A binder for the copper resistance protein NlpE N-terminal domain-containing protein from Alistipes putredinis faced a site made largely of loops. Small residues left stretches of backbone exposed, and hydrophobic side chains lay close to acidic and basic ones, so the problem was to cover the nonpolar surface without stranding polar groups. All structures and binding outcomes here were computed, and none was tested experimentally.

Target sequence: MDPEGLGGRQVLVYEGTLPAASGDGITCVKLTIESREHSGDGTFTLERFYSEPDARRREVSVRRGRRYTLRGIPENADATVWQLVTEEGDETINLLKGGGDTLTLLDAKQRILPSVSGFELILKRKND

Starting nanobody: QVQLVESGGGSVQAGGSLRLSCAASGTTGSIIYAGWFRQAPGKEREGVAALDAVSGKTYYADSVKGRFTVSLDNAKNTVYLQMNSLKPEDTALYYCAAIFSPSSGSSLREFYIYWGQGTQVTVSA

Computed backbone of the complex, before any changes:
């Protein structure tokens, strides 16, 4: 084990939909998280794209930065939140960790937007 | 600063119609998402209708599909919910919510979900 006890390198991939601040509306996203197994911090790559009917992807943007781990939301003091901060420091995205390897969008005041059938702002871990 | 104000609630008999309005003020950003949610006493807030304002796609809970229509008037910065063929089980406090694009001149991109205060809809048998 390494001397800091942080564990080995880990890569996690999540997919789903999120709103885009750039005026592109709601886009598909692929979120890649790289961290040490036991670290609260890591890096991310967030790819935004539109999914075409014939399985083509049309890239909108790629953003990179740091992932931080925060604790607590107003509804649950024990909640785990992943905060993504872009390298430019100009965008922050808060994601609530949930069961079933899900990440749910939170706003800047850590409030959840309830889903409407067929439209969820949720990312799910991509498994084999 | 940003405010969403609902109106148009009230009491109607089953089979009746109501039109809810949700007027946005205090922002230079464009609506990118708008939604209607409802909460009956003792129950959790549930999604009723949503609009992706950029694509124009709309979404509805199965319980209201075909009876309710969500729409947006960009010029008035106002979201509507047309409710037809109302049933007693539609009785609830109705809230609008919206997400705006960043204001011009802002150097920080943050998402805020803005909520209105709610408007009561009561449907009697």
């Amino acid at each position: 084990m390494d001397p800091e006890g942080l564990g080995g390198r880990q890569v996690l991939v999540y997919e789903g939909t999120l709103p885009a601040a750039s005026g592109d509306g709601i886009t598909c996203v692929k979120l890649t998280i790289e961290s040490r197994e036991h670290s609260g911090d890591g890096t991310f790559t967030l790819e935004r794209f539109y999914s075409e009917p014939d399985a083509r992807r049309r890239e909108v943007s790629v953003r990179r930065g740091r992932r931080y781990t925060l604790r607590g939301i107003p509804e649950n003091a024990d909640a785990t939140v992943w905060q993504l901060v872009t390298e430019e420091g100009d965008e922050t995205i808060n994601l609530l960790k949930g069961g079933g390897d899900t990440l749910t969008l939170l706003d800047a005041k850590q409030r959840i937007l309830p889903s409407v059938s067929g439209f969820e702002l949720i990312l799910k871990r991509k498994n084999d | 600063q940003v405010q969403l104000v609902e109106s148009g609630g009230g009491s109607v008999q089953a089979g009746g119609s109501l039109r809810l309005s949700c007027a946005a003020s205090g922002t230079t950003g464009s609506i990118i998402y708008a939604g209607w949610f409802r909460q009956a006493p003792g129950k959790e807030r549930e999604g009723v209708a949503a609009l992706d304002a950029v694509s124009g796609k709309t979404y509805y809970a199965d319980s209201v599909k075909g009876r309710f229509t969500v729409s947006l008037d960009n010029a008035k910065n106002t979201v509507y919910l047309q409710m037809n063929s109302l049933k007693p089980e539609d009785t609830a406090l109705y809230y609008c919510a919206a997400i705006f694009s960043p204001s011009s001149g802002s150097s920080l991109r943050e998402f805020y979900i803005y909520w209105g205060q709610g408007t009561q809809v009561t449907v009697s048998a």

Numbering runs sequentially along each chain, without an antibody scheme. Each round was compared with the reference, the best design up to that point, beginning with the starting nanobody.

## Round 1: position 112

With Y112->K in CDR3, the nanobody was predicted to bind far worse, and the reference stayed. The tyrosine had rested against target A108 and K109, whereas the lysine variant could not be placed reliably. Losing the ring and adding positive charge near target K109 and R111 may both have hurt.

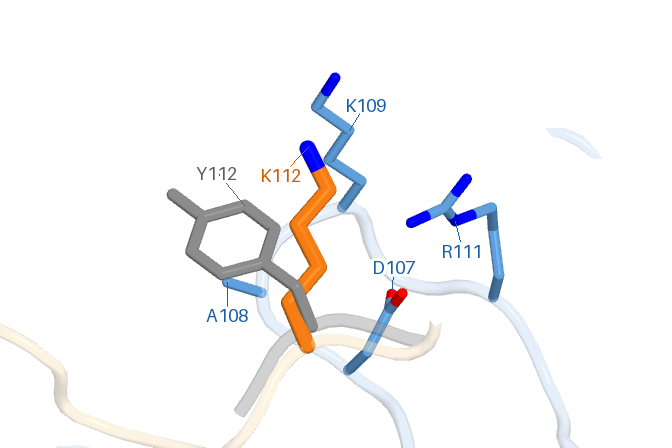
Y112->K laid onto the earlier pose near target D107, A108, K109 and R111, with the old side chain gray, the new one orange and target residues blue. Here and below, any dashes link polar atoms that lie close in one sampled model; the discussion ignores those that don't recur across predictions.

## Round 2: position 101

S101->D in CDR3 was predicted to bind better and became the reference. The serine had only grazed target A21, but the aspartate hydrogen-bonded to the backbone of target G23. A short carboxylate can accept a bond from an exposed loop amide, which plausibly explains the gain.

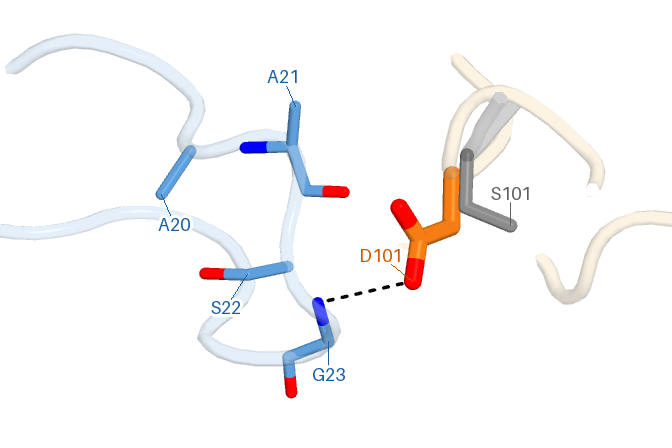
S101->D beside target A20 through G23.

## Round 3: position 101

D101->F was predicted to bind worse, so aspartate stayed. The ring lay along target A21, S22 and G23 but could not make the hydrogen bond, while binder Y33 picked up target I26. Broader contact apparently did not compensate on this backbone-rich loop.

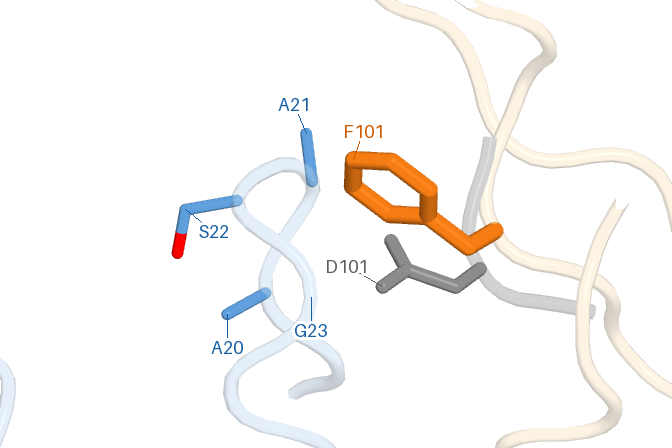
D101->F beside target A20 through G23.

## Round 4: position 33

For Y33->N in CDR1, predicted binding was far worse, and the replacement was dropped. The tyrosine had covered target L113 and F119; with asparagine, no dependable arrangement of the complex emerged. A small polar amide was probably a poor cover for this hydrophobic patch.

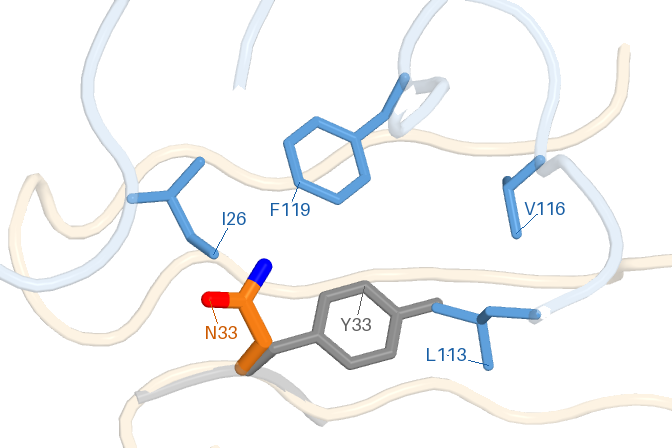
Y33->N laid onto the earlier pose near target I26, L113, V116 and F119.

## Round 5: position 59

Y59->R in CDR2 was predicted to bind worse and was not kept. Arginine reached target G118 and F119 just as tyrosine had, but made no salt bridge. Despite some new contacts elsewhere, binder Y33 and F37 lost target L113, and binder D101 lost its hydrogen bond. An aromatic ring may have seated this side of the interface better.

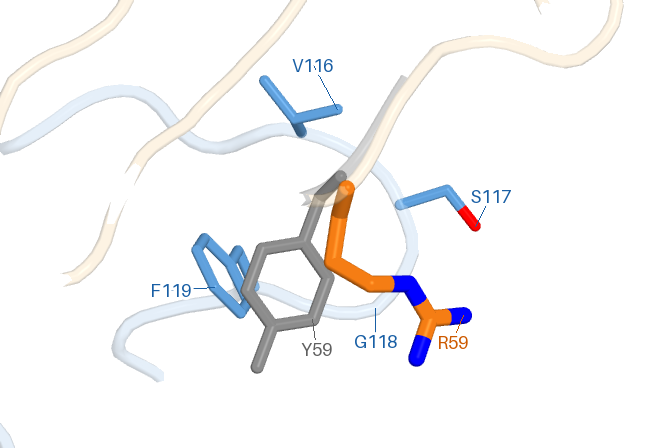
Y59->R beside target V116 through F119.

## Round 6: position 113

The CDR3 variant I113->P was predicted to bind far worse, leaving the reference unchanged. Proline still touched target D107 and L113, but isoleucine's backbone hydrogen bonds to target D107 and R111 disappeared. Proline has no amide hydrogen and constrains the chain, which likely disrupted that pairing. The pose also shifted, bringing binder R45 near the like-charged target R111.

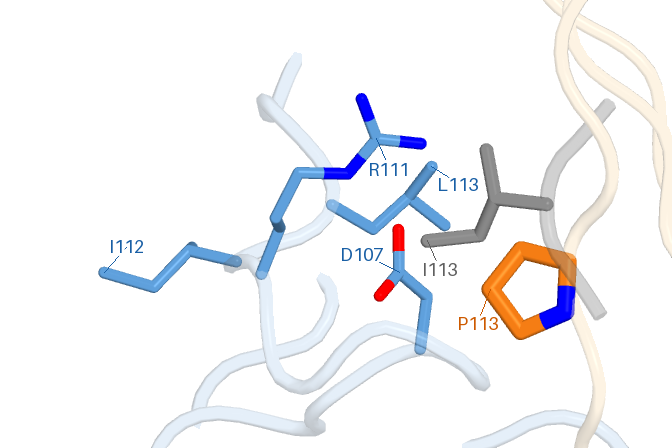
I113->P beside target D107, R111, I112 and L113.

## Round 7: positions 59 and 101

Together, Y59->T/D101->G were predicted to bind worse, and neither was retained. Threonine kept target G118 and F119, added V116 and S117, and hydrogen-bonded to the S117 backbone. Glycine gave up the bond to target G23 and made no stable contact, while neighboring binder P102 lost target A21. The losses may have outweighed the gains, but the two replacements could not be judged separately.

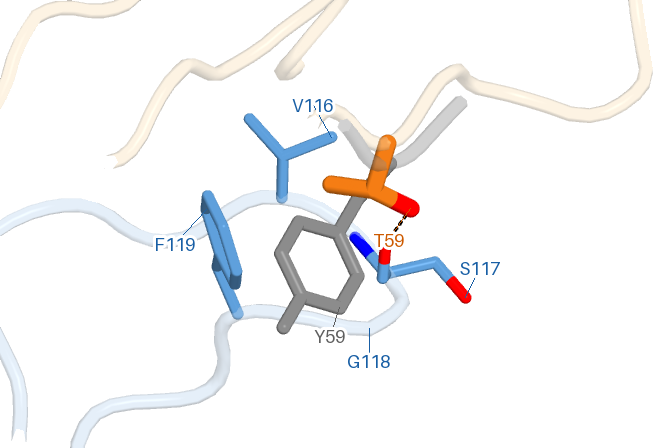
Y59->T beside target V116 through F119.

## Round 8: position 113

I113->T was predicted to bind worse, and isoleucine remained. Threonine kept the backbone bond to target D107 and the contact with target L113, but lost the bond to target R111. Binder F37 also slipped off target L113. A smaller, more polar side chain probably anchored this segment less well.

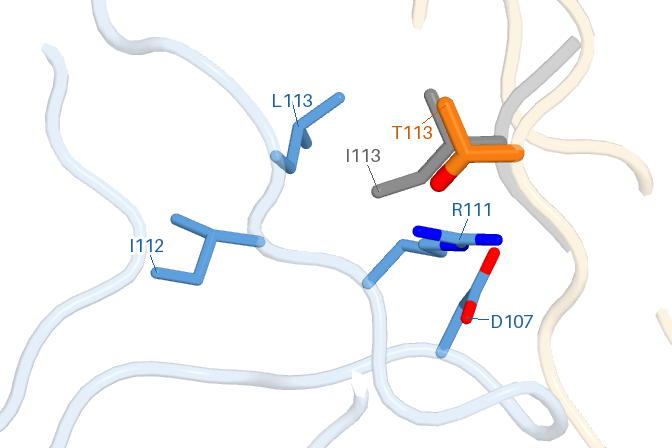
I113->T beside target D107, R111, I112 and L113.

## Round 9: positions 33 and 110

Predicted binding was better with Y33->F/E110->Q, and both entered the reference. Phenylalanine still covered target L113 and F119, and glutamine in CDR3 still met target A108. Binder R109 regained a backbone hydrogen bond with target T92 seen in the starting design. Shedding a hydroxyl or a charge could have made burial easier, but the nearly unchanged contacts did not show which replacement helped.

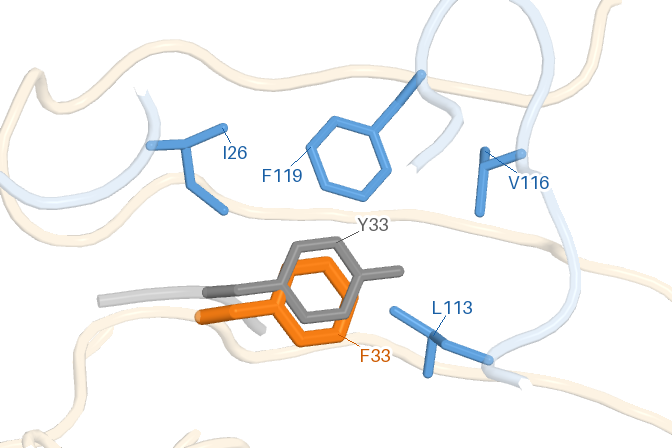
Y33->F near target I26, L113, V116 and F119.

## Round 10: positions 99 and 108

The CDR3 pair I99->V/L108->V was predicted to bind far worse and was discarded. Position 99 traded a faint touch on target L121 for contact with target P19. Binder L108 had leaned on target D90 and E91, whereas valine only skimmed G89 through T92. Valine's shorter reach may have mattered, but these modest changes did not account for so large a drop, and neither replacement was tried alone.

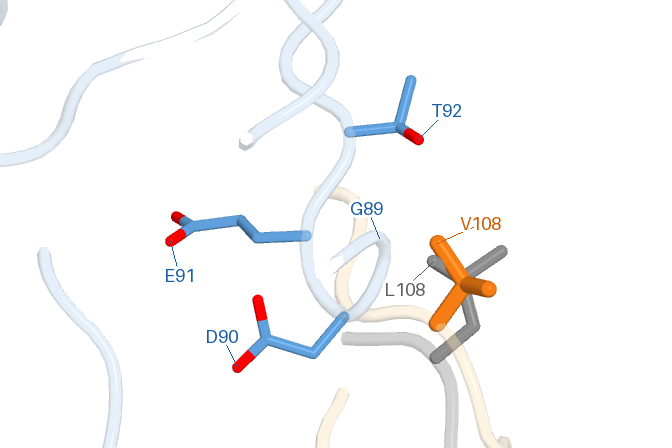
L108->V beside target G89 through T92.

## Round 11: position 101

D101->Y was predicted to bind worse, so the reference held. By now the aspartate only brushed target A21 and G23. Tyrosine contacted A21 and hydrogen-bonded to target E91, but binder P102 lost A21. Since phenylalanine had also fared worse, a bulky ring seemed ill-suited here even when it offered a hydrogen bond.

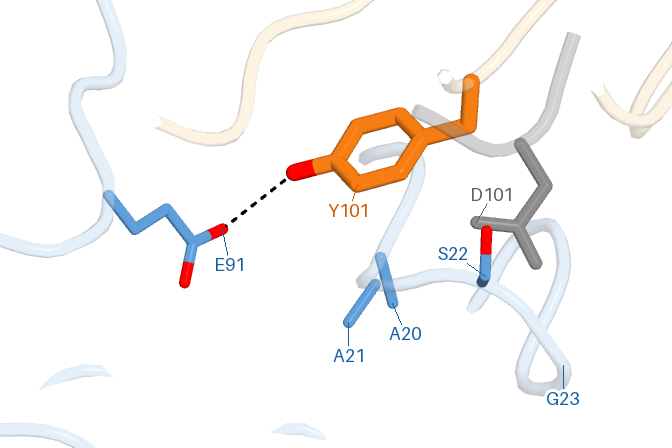
D101->Y near target A20 through G23 and E91.

## Round 12: positions 109 and 110

With R109->G/Q110->L in CDR3, the design was predicted to bind far worse and was set aside. In the reference, arginine formed salt bridges and a backbone bond with target D90, a salt bridge with E91 and a backbone bond with T92, despite lying near target R63. Glycine managed only a backbone bond to E91, and leucine met target R48 instead of A108. The pose shifted, pulling CDR2 off target D24 through I26. Losing the arginine was a plausible cause, though leucine could have contributed.

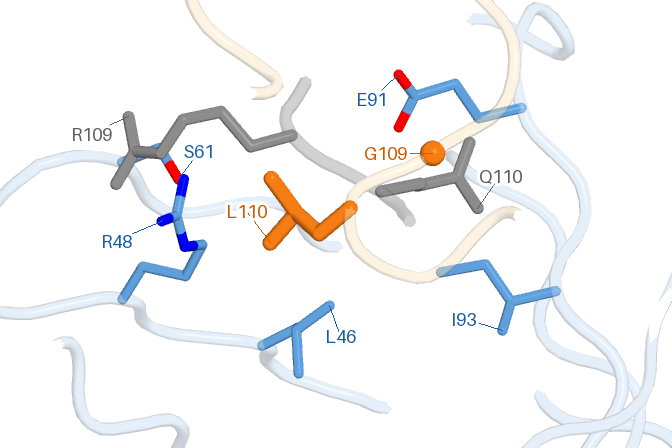
R109->G/Q110->L, with the old binder laid onto the new pose, near target L46, R48, S61, E91 and I93.

## Round 13: position 107

S107->Q in CDR3 was predicted to bind about as well as the reference and was not adopted. Both side chains made only glancing contact with target D90, suggesting that this position sat at the margin of the interface.

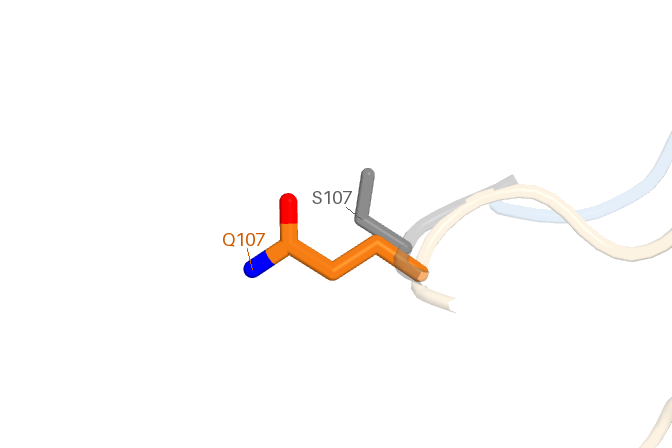
S107->Q, with no target residue close enough to be drawn.

## Round 14: position 108

L108->F left predicted binding essentially unchanged, so leucine stayed. The ring extended the contact from target D90 and E91 to G89 and T92, and binder F33 gained target I26. Extra nonpolar surface apparently earned little against this acidic loop.

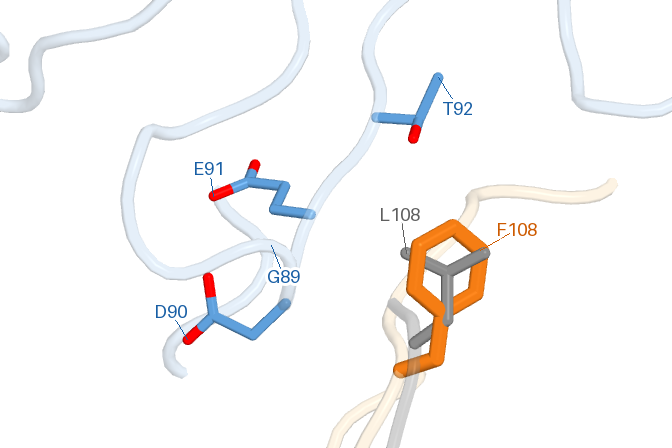
L108->F beside target G89 through T92.

## Round 15: position 108

L108->R was predicted to bind neither better nor worse and was not carried forward. Arginine exchanged leucine's contacts with target D90 and E91 for a hydrogen bond to target T92, forming no salt bridge with either acid. The position seemed to tolerate quite different large side chains.

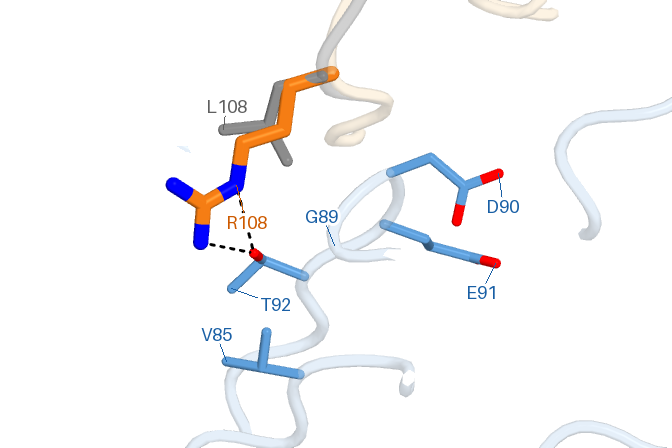
L108->R near target V85 and G89 through T92.

## Round 16: position 113

The I113->F variant was predicted to bind better and became the reference. Phenylalanine preserved the backbone bonds to target D107 and R111 and the contacts with D107, I112 and L113, while also reaching target L105, L106, R111 and L121. It probably filled a hydrophobic recess that isoleucine had only partly occupied.

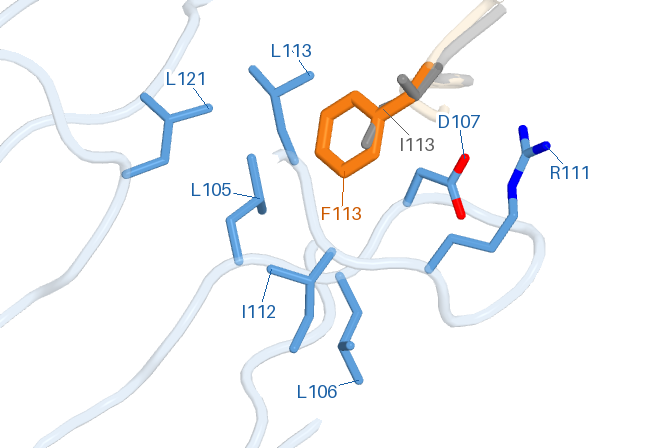
I113->F among target L105, L106, D107, R111, I112, L113 and L121.

## The resulting design

The best design overall came from round 16 and carried Y33->F/S101->D/E110->Q/I113->F. It was predicted to bind far better than the starting nanobody, with a confidently modelled interface.

Final sequence: QVQLVESGGGSVQAGGSLRLSCAASGTTGSIIFAGWFRQAPGKEREGVAALDAVSGKTYYADSVKGRFTVSLDNAKNTVYLQMNSLKPEDTALYYCAAIFDPSSGSSLRQFYFYWGQGTQVTVSA

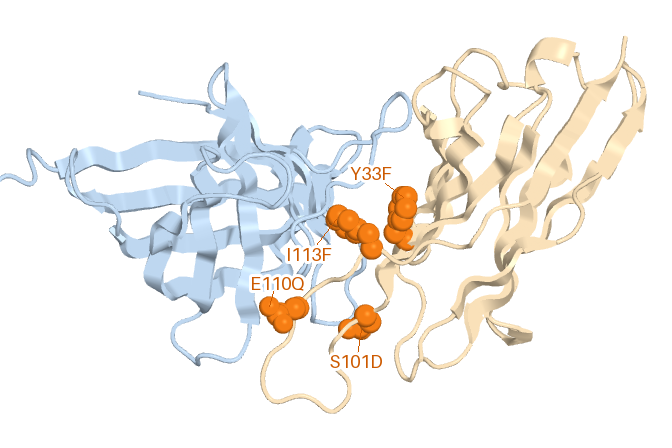
The final complex, with the target pale blue, the binder pale orange and side chains that differ from the start as orange spheres.

## What this target wants

The predictions favored aromatic cover on the hydrophobic surface: binder F113 against target L105, L113 and L121, binder F33 over target L113 and F119, and binder Y59 beside target G118 and F119. Framework F37 and W115 extended that cover to target P114, although neither was varied.

They also favored a CDR3 that paired with the target through its backbone at binder positions 109, 111 and 113, with tyrosine at 112 and, on less direct evidence, arginine at 109 facing target D90 and E91. Aspartate did best at binder 101, although its hydrogen bond did not persist. Glutamine at 110 was favored only in combination with F33. Position 107 accepted glutamine, and 108 accepted phenylalanine or arginine, without gain.

The replacements to avoid, by these predictions, were proline or threonine at binder 113, asparagine at 33, lysine at 112, arginine at 59 and aromatic rings at 101. Added contact was rewarded in the hydrophobic recess, but not along the target's small-residue and acidic loops.